# Mutating a minibinder against a TlpA family disulfide reductase

The binder covered a patch of loops and neighbouring helix on a TlpA family protein disulfide reductase from a Chloroflexota bacterium, a surface mixing aromatic, aliphatic and charged side chains.

Target sequence: MDGTRPGQARRRSAGQGAAAGGGPAGDAGARLPASDRRRHPTRYGQLALLGRRPGAKPRRRIDARLLLVAVLLAGCTLQPDVSQAAPHGRVGTIAPRLSGETLDGSPLTVNFHQAKTVLVFWAAWCGPCRKEQPGLNTLAAKYAAQNIRFYGVDMLDHDRALARAFVAEFKVPYPSLYDSAGSLTAAYEVDSPPSFVLVDQKGVVVGRYPGEASQAQLERLIDQKLATSSAAATGSP

Starting minibinder (80 residues): MSVFEEYLERLEEAESLPELMEILFDFVNDPELSDEEIEELYEELVKRAKGFASYPGDSESFRRYFREMKERAREARARR

The predicted pose of the binder on its target:
């Protein structure tokens, strides 16, 4: 794992000029100059090599934009199995608003700008969630010193009392939103528990982990995505 | 069609784990079903759930949740 990816340290896309990658924006309505005559003799050729397809112009402007869109879409259609890479609150985008009612009935709105955040999507019926919870408690305590906050989202759980019993049994040290209707789960595009979403203080999703994670795996992801970005301080996750 | 058969049909038509969990809550709390019918519906639900990639795969935790939900439903009826 190398912190050489500047993008991580500077989240900001460093000038990938979204357009720059696109193909050559060949531009705009230009028409071929007729002045490409290399020599006076014989003939004044235009660009003989030009691909001079007369009349192909209208599609140039529109085709260029359509081609760029098609290239982007073709990447999506030709590509990888999206089942595991499904775009769920995609990394690099602004996290959906996280607001609702806690398991105890109190309102909660998470302000991502106040702290870096680990979201834990879980359910009381979820066996892997039960196995992982002691490790999550340890990580929540560890990362509190770095102003990294944990919040749960109790998903797909239609019995709030059993969800509260889960929290009491494991002494979960952070609040959970009750998402029985699944609106937060859907907004974050989470399919099943457990799942983890990491959000930085700009409110940007910087990491996701769908499925069961060991304490060590999640710790590495938190260190990589949320720890203080000074490379000297963290040793770069 | 009996209430039990209506639930069986809902289970067969469910296309996702979220739908199954909603059906579970409904039939556990349905006063028209006997305990034996609820257990049978649970077993059918589990067969369907195992076919979804999102199924967590821990039958013991899932059955514990089901038993606890049943007990809570029974207690709620007794209080009324």
């Amino acid at each position: 794992m190398d912190g050489t990816r500047p993008g991580q340290a500077r989240r900001r896309s460093a000038g990938q000029g979204a357009a720059a990658g696109g193909g050559p924006a060949g531009d705009a309505g230009a028409r071929l100059p007729a002045s490409d005559r290399r020599r006076h003799p014989t003939r004044y050729g235009q660009l003989a090599l030009l691909g001079r397809r007369p009349g192909a112009k209208p599609r140039r402007r529109i085709d260029a934009r359509l081609l760029l869109v098609a290239v982007l879409l073709a990447g999506c259609t030709l590509q990888p199995d999206v089942s595991q890479a499904a775009p769920h609150g995609r990394v690099g985008t602004i996290a959906p608003r996280l607001s609702g009612e806690t398991l105890d009935g109190s309102p909660l709105t998470v302000n991502f700008h106040q702290a870096k955040t680990v979201l834990v999507f879980w359910a009381a019926w979820c066996g892997p969630c039960r196995k992982e919870q002691p490790g999550l408690n340890t990580l929540a305590a560890k990362y509190a010193a770095q102003n990294i906050r944990f919040y749960g989202v109790d998903m797909l759980d239609h019995d709030r009392a059993l969800a509260r019993a889960f929290v009491a049994e494991f002494k979960v040290p952070y609040p959970s939103l009750y998402d029985s209707a699944g609106s937060l789960t859907a907004a974050y595009e989470v399919d099943s528990p457990p799942s983890f979403v990491l959000v930085d203080q700009k409110g940007v999703v910087v990491g996701r982990y769908p499925g069961e994670a060991s304490q060590a795996q999640l710790e590495r992801l938190i260190d990589q995505k949320l720890a203080t970005s000074s490379a000297a301080a963290t040793g770069s996750p | 069609m009996s209430v039990f058969e209506e639930y069986l049909e809902r289970l067969e038509e469910a296309e996702s784990l979220p739908e199954l969990m909603e059906i579970l809550f409904d039939f556990v709390n349905d006063p028209e079903l006997s305990d034996e019918e609820i257990e049978e519906l649970y077993e059918e639900l589990v067969k369907r759930a195992k076919g979804f990639a999102s199924y967590p795969g821990d039958s013991e935790s899932f059955r514990r949740y089901f038993r606890e939900m049943k007990e809570r439903a029974r207690e709620a009826r007794a209080r009324r």

The binder's second helix faced target Trp125, Leu156 and His158, a loop lay over Trp125, Gly127 and Pro128, and its fourth helix reached Ala124, Trp125, Asp157, Asp159 and Leu162. All structures and effects reported here were computed, not measured. Every mutation was made in the binder, and each mutant was compared with the reference, the best design up to that point.

## 1. Positions 22 and 25

Relative to the reference, leucine in place of Glu22 and methionine in place of Phe25 made the predicted interaction weaker. The binder shifted, and both new side chains rested against target His158, which Glu22 had only grazed. Losing the aromatic ring at 25 may have outweighed that gain.

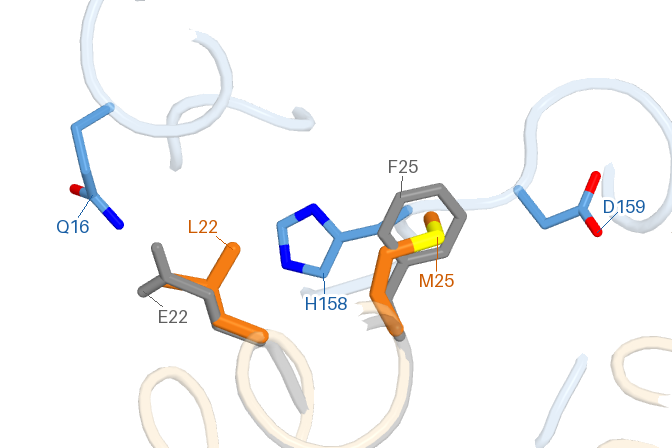
Leu22 and Met25 near target His158 and Asp159, with old side chains gray, new ones orange and target residues blue. Dashes in these pictures mark polar contacts in a single prediction; some don't hold up in repeat predictions, and the text doesn't count them.

## 2. Positions 61 and 65

For glutamate in place of Ser61 and tryptophan in place of Tyr65, the model indicated severely impaired binding, with no reliable placement. Ser61 had been peripheral, but Tyr65, in the fourth helix, had contacted target Ala124, Trp125 and Leu162 and hydrogen-bonded to Asp157. A larger ring without the hydroxyl probably suited that site poorly.

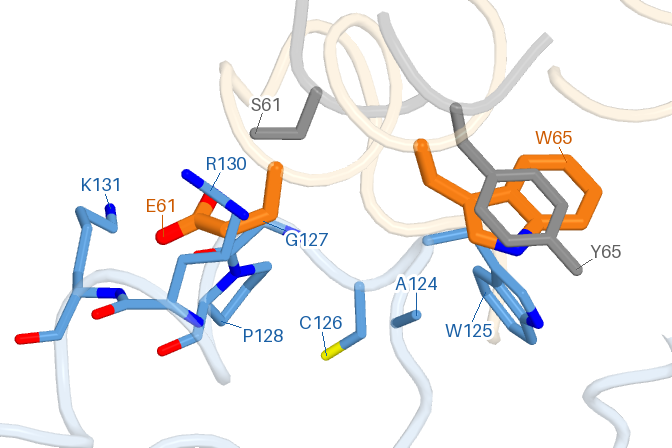
Glu61 and Trp65 with target Ala124, Trp125 and Arg130.

## 3. Positions 17, 58, 65 and 68

With isoleucine in place of both Leu17 and Asp58, phenylalanine in place of Tyr65 and aspartate in place of Glu68, the predicted grip loosened sharply. No dependable complex emerged. Phenylalanine lacked the hydroxyl to bond with target Asp157, but the other mutations also altered residues that had touched Trp125, Gly127 and Leu162.

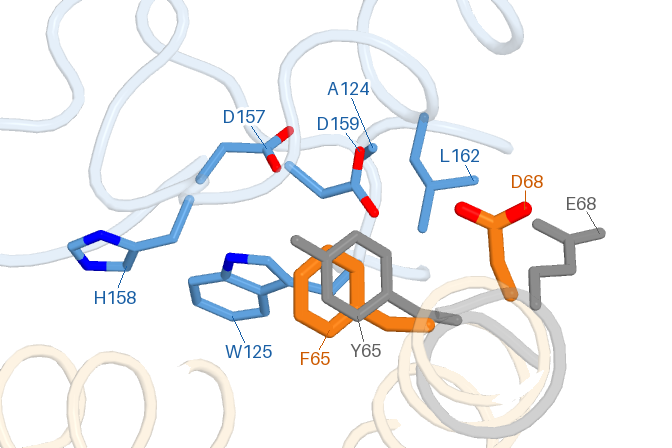
Phe65 and Asp68 with target Trp125, Asp157 and Leu162.

## 4. Positions 61, 62, 65 and 68

Leucine in place of both Ser61 and Phe62, phenylalanine in place of Tyr65 and alanine in place of Glu68 made the modelled interaction far weaker. The binder's position became uncertain. Besides the Tyr65 hydroxyl, this mutant gave up the Phe62 ring against target Trp125 and most of the side chain that had met Leu162 from position 68.

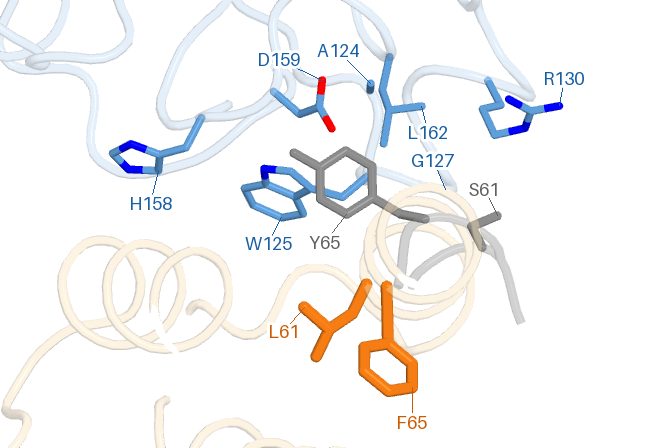
Leu61 and Phe65 with target Trp125, Arg130 and Leu162.

## 5. Positions 68 and 72

Serine in place of Glu68 and methionine in place of Arg72 impaired predicted binding. Ser68 hydrogen-bonded to target Asp159 and Met72 lay against it, but the salt bridge was gone, as were both positions' contacts with Leu162. In the shifted pose, binder Tyr65 touched Asp159 but lost Ala124 and its bond to Asp157. The neutral contacts apparently did not compensate.

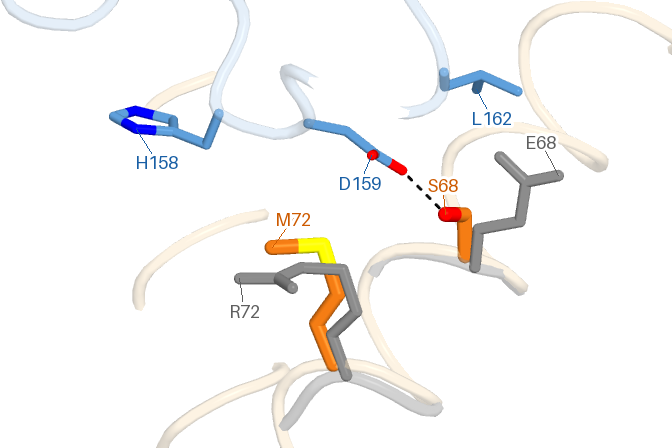
Ser68 and Met72 with target Asp159 and Leu162.

## 6. Positions 18 and 23

With alanine in place of Pro18 and leucine in place of Ile23, the predicted grip tightened, and this mutant became the reference. Ala18 met target Leu156 as proline had, and position 23 still made no lasting contact. These contacts did not explain the gain, although removing a proline may have eased the second helix into its altered pose.

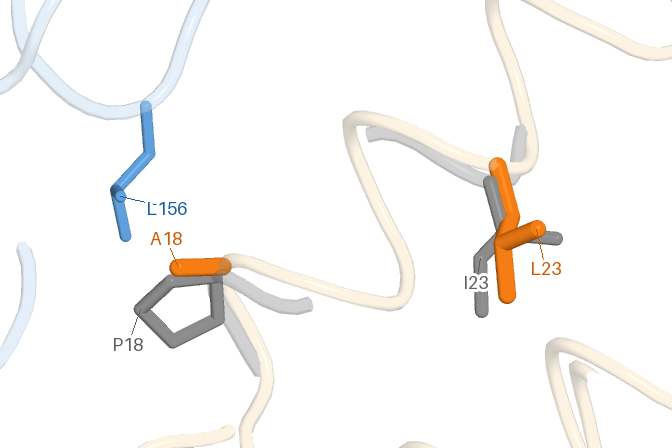
The Ala18 and Leu23 mutations, with target Leu156.

## 7. Positions 68 and 72

Glutamine in place of Glu68 and threonine in place of Arg72 made the computed interaction much weaker. The binder moved, with Gln68 still on target Leu162. Short, neutral Thr72 only brushed Asp159, and the loss of arginine's salt bridge and its contacts with Ala161 and Leu162 was the likely cause.

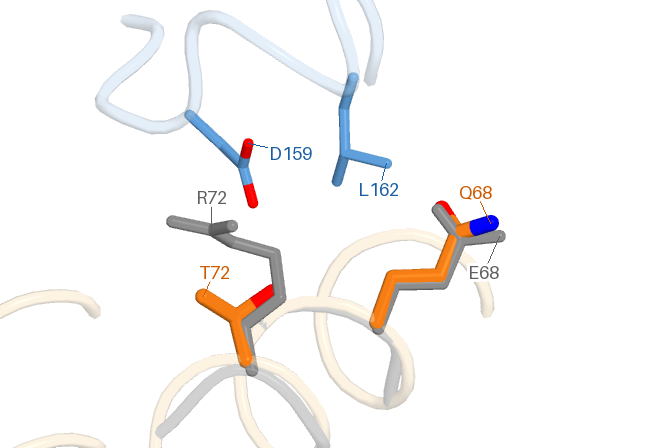
Gln68 and Thr72 with target Asp159 and Leu162.

## 8. Positions 62 and 64

For tryptophan in place of Phe62 and aspartate in place of Arg64, the model indicated essentially unaltered binding, and the reference was kept. In an adjusted pose, Trp62 stayed against target Trp125 and added a hydrogen bond to its backbone. Asp64 left the interface, removing both a like-charge approach to target Arg130 and a salt bridge with Glu169. Gains and losses may have cancelled.

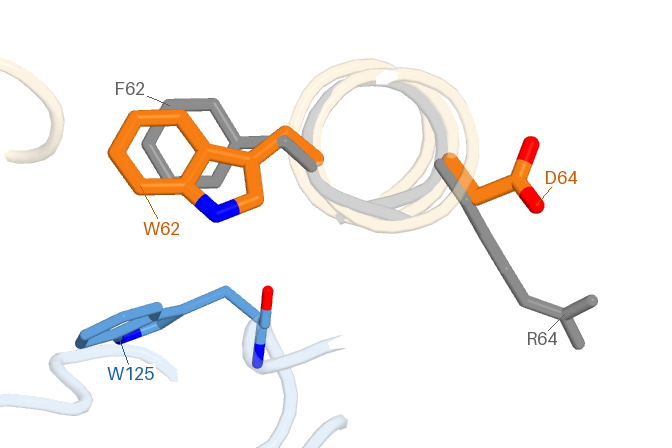
The Trp62 and Asp64 mutations, with target Trp125.

## 9. Positions 64 and 72

With tryptophan in place of Arg64 and tyrosine in place of Arg72, the modelled grip loosened greatly, leaving no trustworthy pose. Neither ring could retain the salt bridges to target Glu169 and Asp159. Since mutant 8 had tolerated losing Arg64, the bulk of Trp64 or the loss of Arg72 seemed the likelier cause.

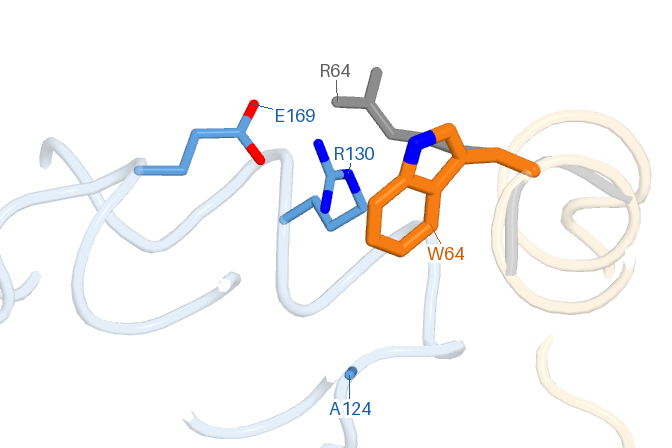
Trp64 with target Ala124, Arg130 and Glu169.

## 10. Positions 22 and 65

Tyrosine in place of Glu22 and glutamate in place of Tyr65 made the predicted interaction far weaker. The binder could not be placed reliably. Glu22 had by now rested on target His158, while Glu65 would have removed a ring from beside Trp125 and brought negative charge toward Asp157, plausibly repelling it.

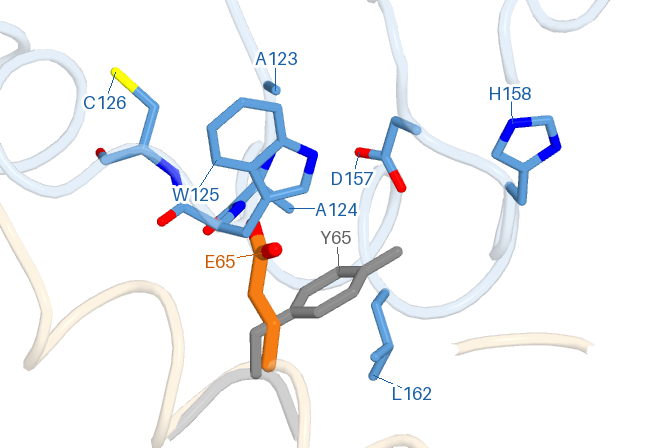
Glu65 with target Trp125, Asp157 and Leu162.

## 11. Positions 18 and 65

Tryptophan in place of both Ala18 and Tyr65 severely impaired modelled binding, and no credible arrangement was found. The added bulk may have crowded target Leu156 at position 18, or the site between Trp125 and Leu162 at position 65.

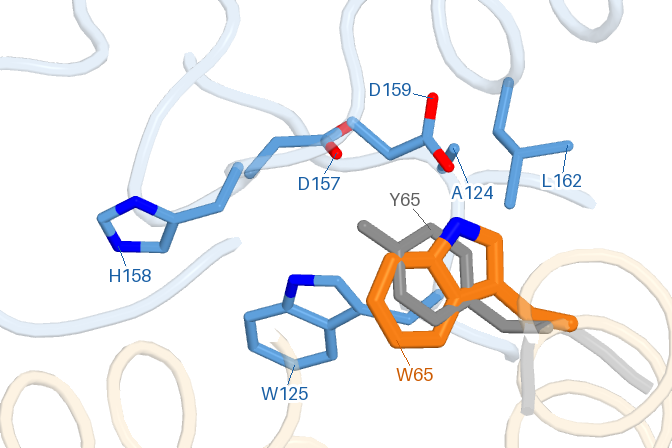
Trp65 with target Trp125, Asp157 and Leu162.

## 12. Positions 64 and 65

With lysine in place of Arg64 and phenylalanine in place of Tyr65, the predicted grip loosened drastically, and the pose was unresolved. Lysine preserved the charge near target Glu169 and phenylalanine preserved the ring. This pointed to the missing hydroxyl and its bond to Asp157, without isolating it.

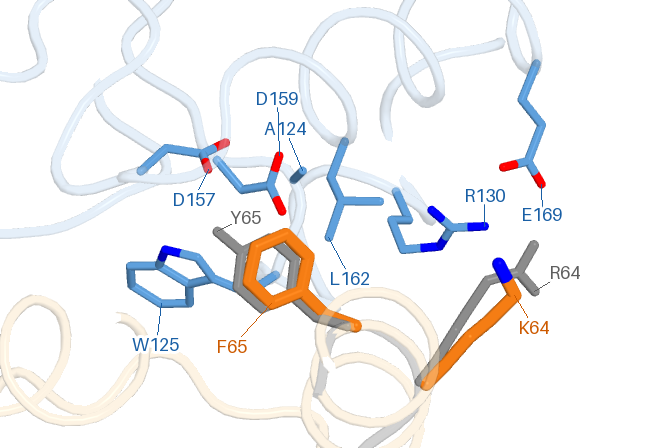
Lys64 and Phe65 with target Arg130, Asp157 and Glu169.

## 13. Positions 18, 22, 65 and 68

Lysine in place of Ala18, aspartate in place of Glu22, arginine in place of Tyr65 and glutamine in place of Glu68 made the computed interaction much weaker. No convincing complex formed. Charges now stood where alanine and tyrosine had met target Leu156, Trp125 and Leu162, probably a poor match for those nonpolar side chains.

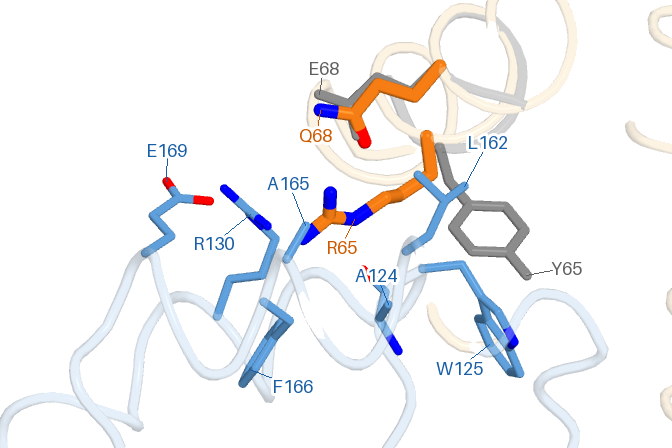
Arg65 and Gln68 with target Trp125, Leu162 and Glu169.

## 14. Positions 22, 52, 55 and 69

For arginine in place of Glu22, tyrosine in place of Phe52, histidine in place of Tyr55 and leucine in place of Met69, the model indicated improved binding. This mutant became the reference. Leu69 settled against target Asp159 and Leu162, which methionine had scarcely reached, and Arg22 remained on His158. Positions 52 and 55 made no stable contact.

As the pose moved, binder Leu17 gained target Leu156 and binder Ser54 bonded to the Pro193 backbone, while Tyr65 kept only its hydrogen bond with Asp157, no longer packing against it. Closer nonpolar packing may have helped, but no single mutation could be credited.

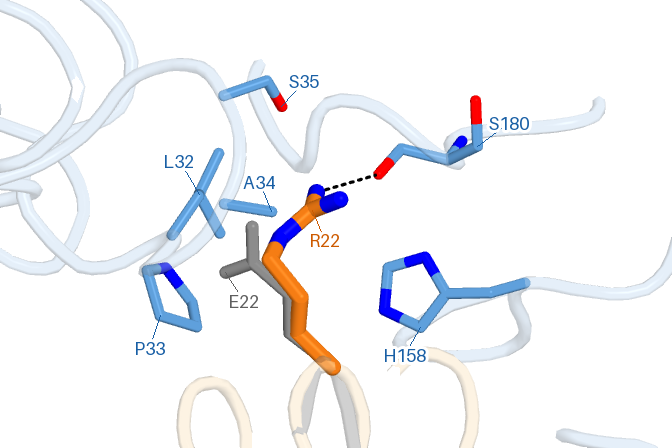
Arg22 with target Ala34, Ser35 and His158.

## 15. Positions 22, 65, 68 and 72

With tryptophan in place of Arg22, phenylalanine in place of Tyr65, isoleucine in place of Glu68 and tyrosine in place of Arg72, the predicted grip loosened sharply. Placement was unreliable. Beyond changing the residues on target His158 and Leu162, the mutant lacked the groups that had bound Asp157 and Asp159, probably leaving both acids without partners.

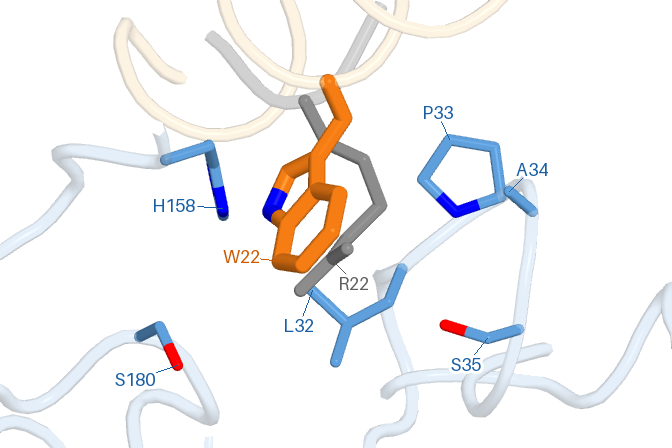
Trp22 with target Ala34, Ser35 and His158.

## 16. Positions 25 and 56

Tyrosine in place of Phe25 and isoleucine in place of Pro56 made the predicted interaction stronger, and both were carried into the reference. Tyr25 kept a ring on target His158, and Ile56 stayed on Trp125. The pose changed, bringing binder His55 against target Trp125, Cys126 and Pro128, while binder Ser54 lost its bond to Pro193. Replacing the rigid proline may have let this loop fit more closely.

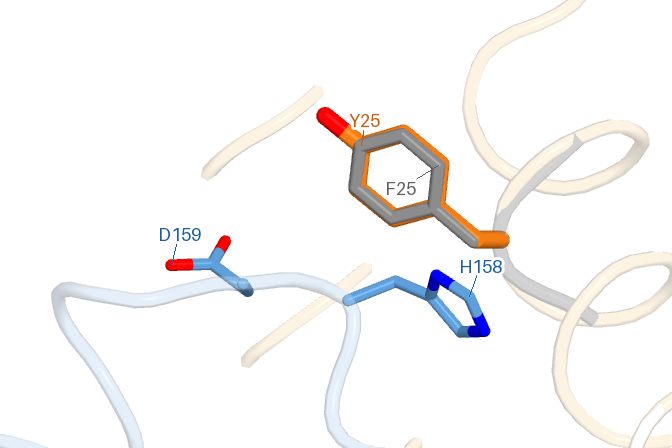
Tyr25 with target His158 and Asp159.

## 17. Positions 1, 13, 15 and 61

Tryptophan in place of both Met1 and Glu13, with tyrosine in place of both Glu15 and Ser61, impaired predicted binding. Only Tyr61 engaged the target, lying against Gly127 and Arg130 where serine had made glancing contact. Binder Tyr65 gained a bond to the target His158 backbone but lost Ala124, and binder Arg22 lost His158. The larger side chain at 61 may have displaced the binder.

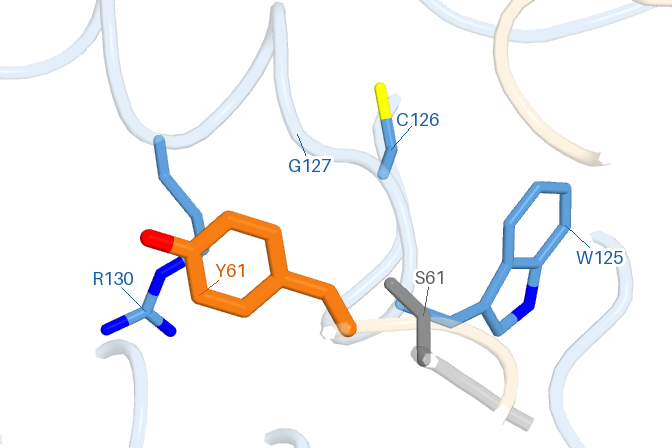
Tyr61 with target Trp125, Gly127 and Arg130.

## What the predictions favor

Mutant 16 was the best design overall, with a confidently modelled interface and far better predicted binding than the start. It combined the mutations from mutants 6, 14 and 16.

Final sequence: MSVFEEYLERLEEAESLAELMRLLYDFVNDPELSDEEIEELYEELVKRAKGYASHIGDSESFRRYFRELKERAREARARR

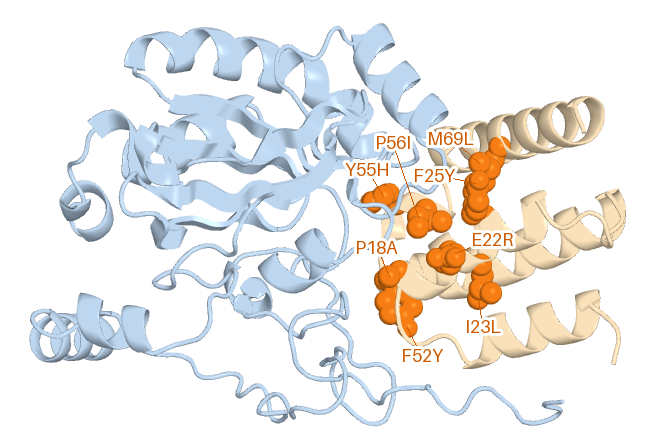
The final complex, with the target pale blue, the binder pale orange and side chains differing from the start as orange spheres.

The predictions favored tyrosine at binder position 65, with its ring against target Ala124, Trp125 and Leu162 and a hydrogen bond to Asp157. They also favored arginine at 72, paired with Asp159. Every mutant that replaced either residue fared worse, although neither was changed alone.

Around these, the best design covered target Trp125 with Met21, His55, Ile56 and aromatic Phe62, with His55 also bonding to the Pro193 backbone. It met Leu156 with nonpolar Leu17, Ala18 and Met21, His158 with long Arg22 and aromatic Tyr25, and Leu162 with Glu68 and Leu69. Position 64 appeared negotiable in at least one combination. The predictions argued against losing the partners of the two target aspartates and, less certainly, against bulky or charged side chains at 18 and larger ones at 61.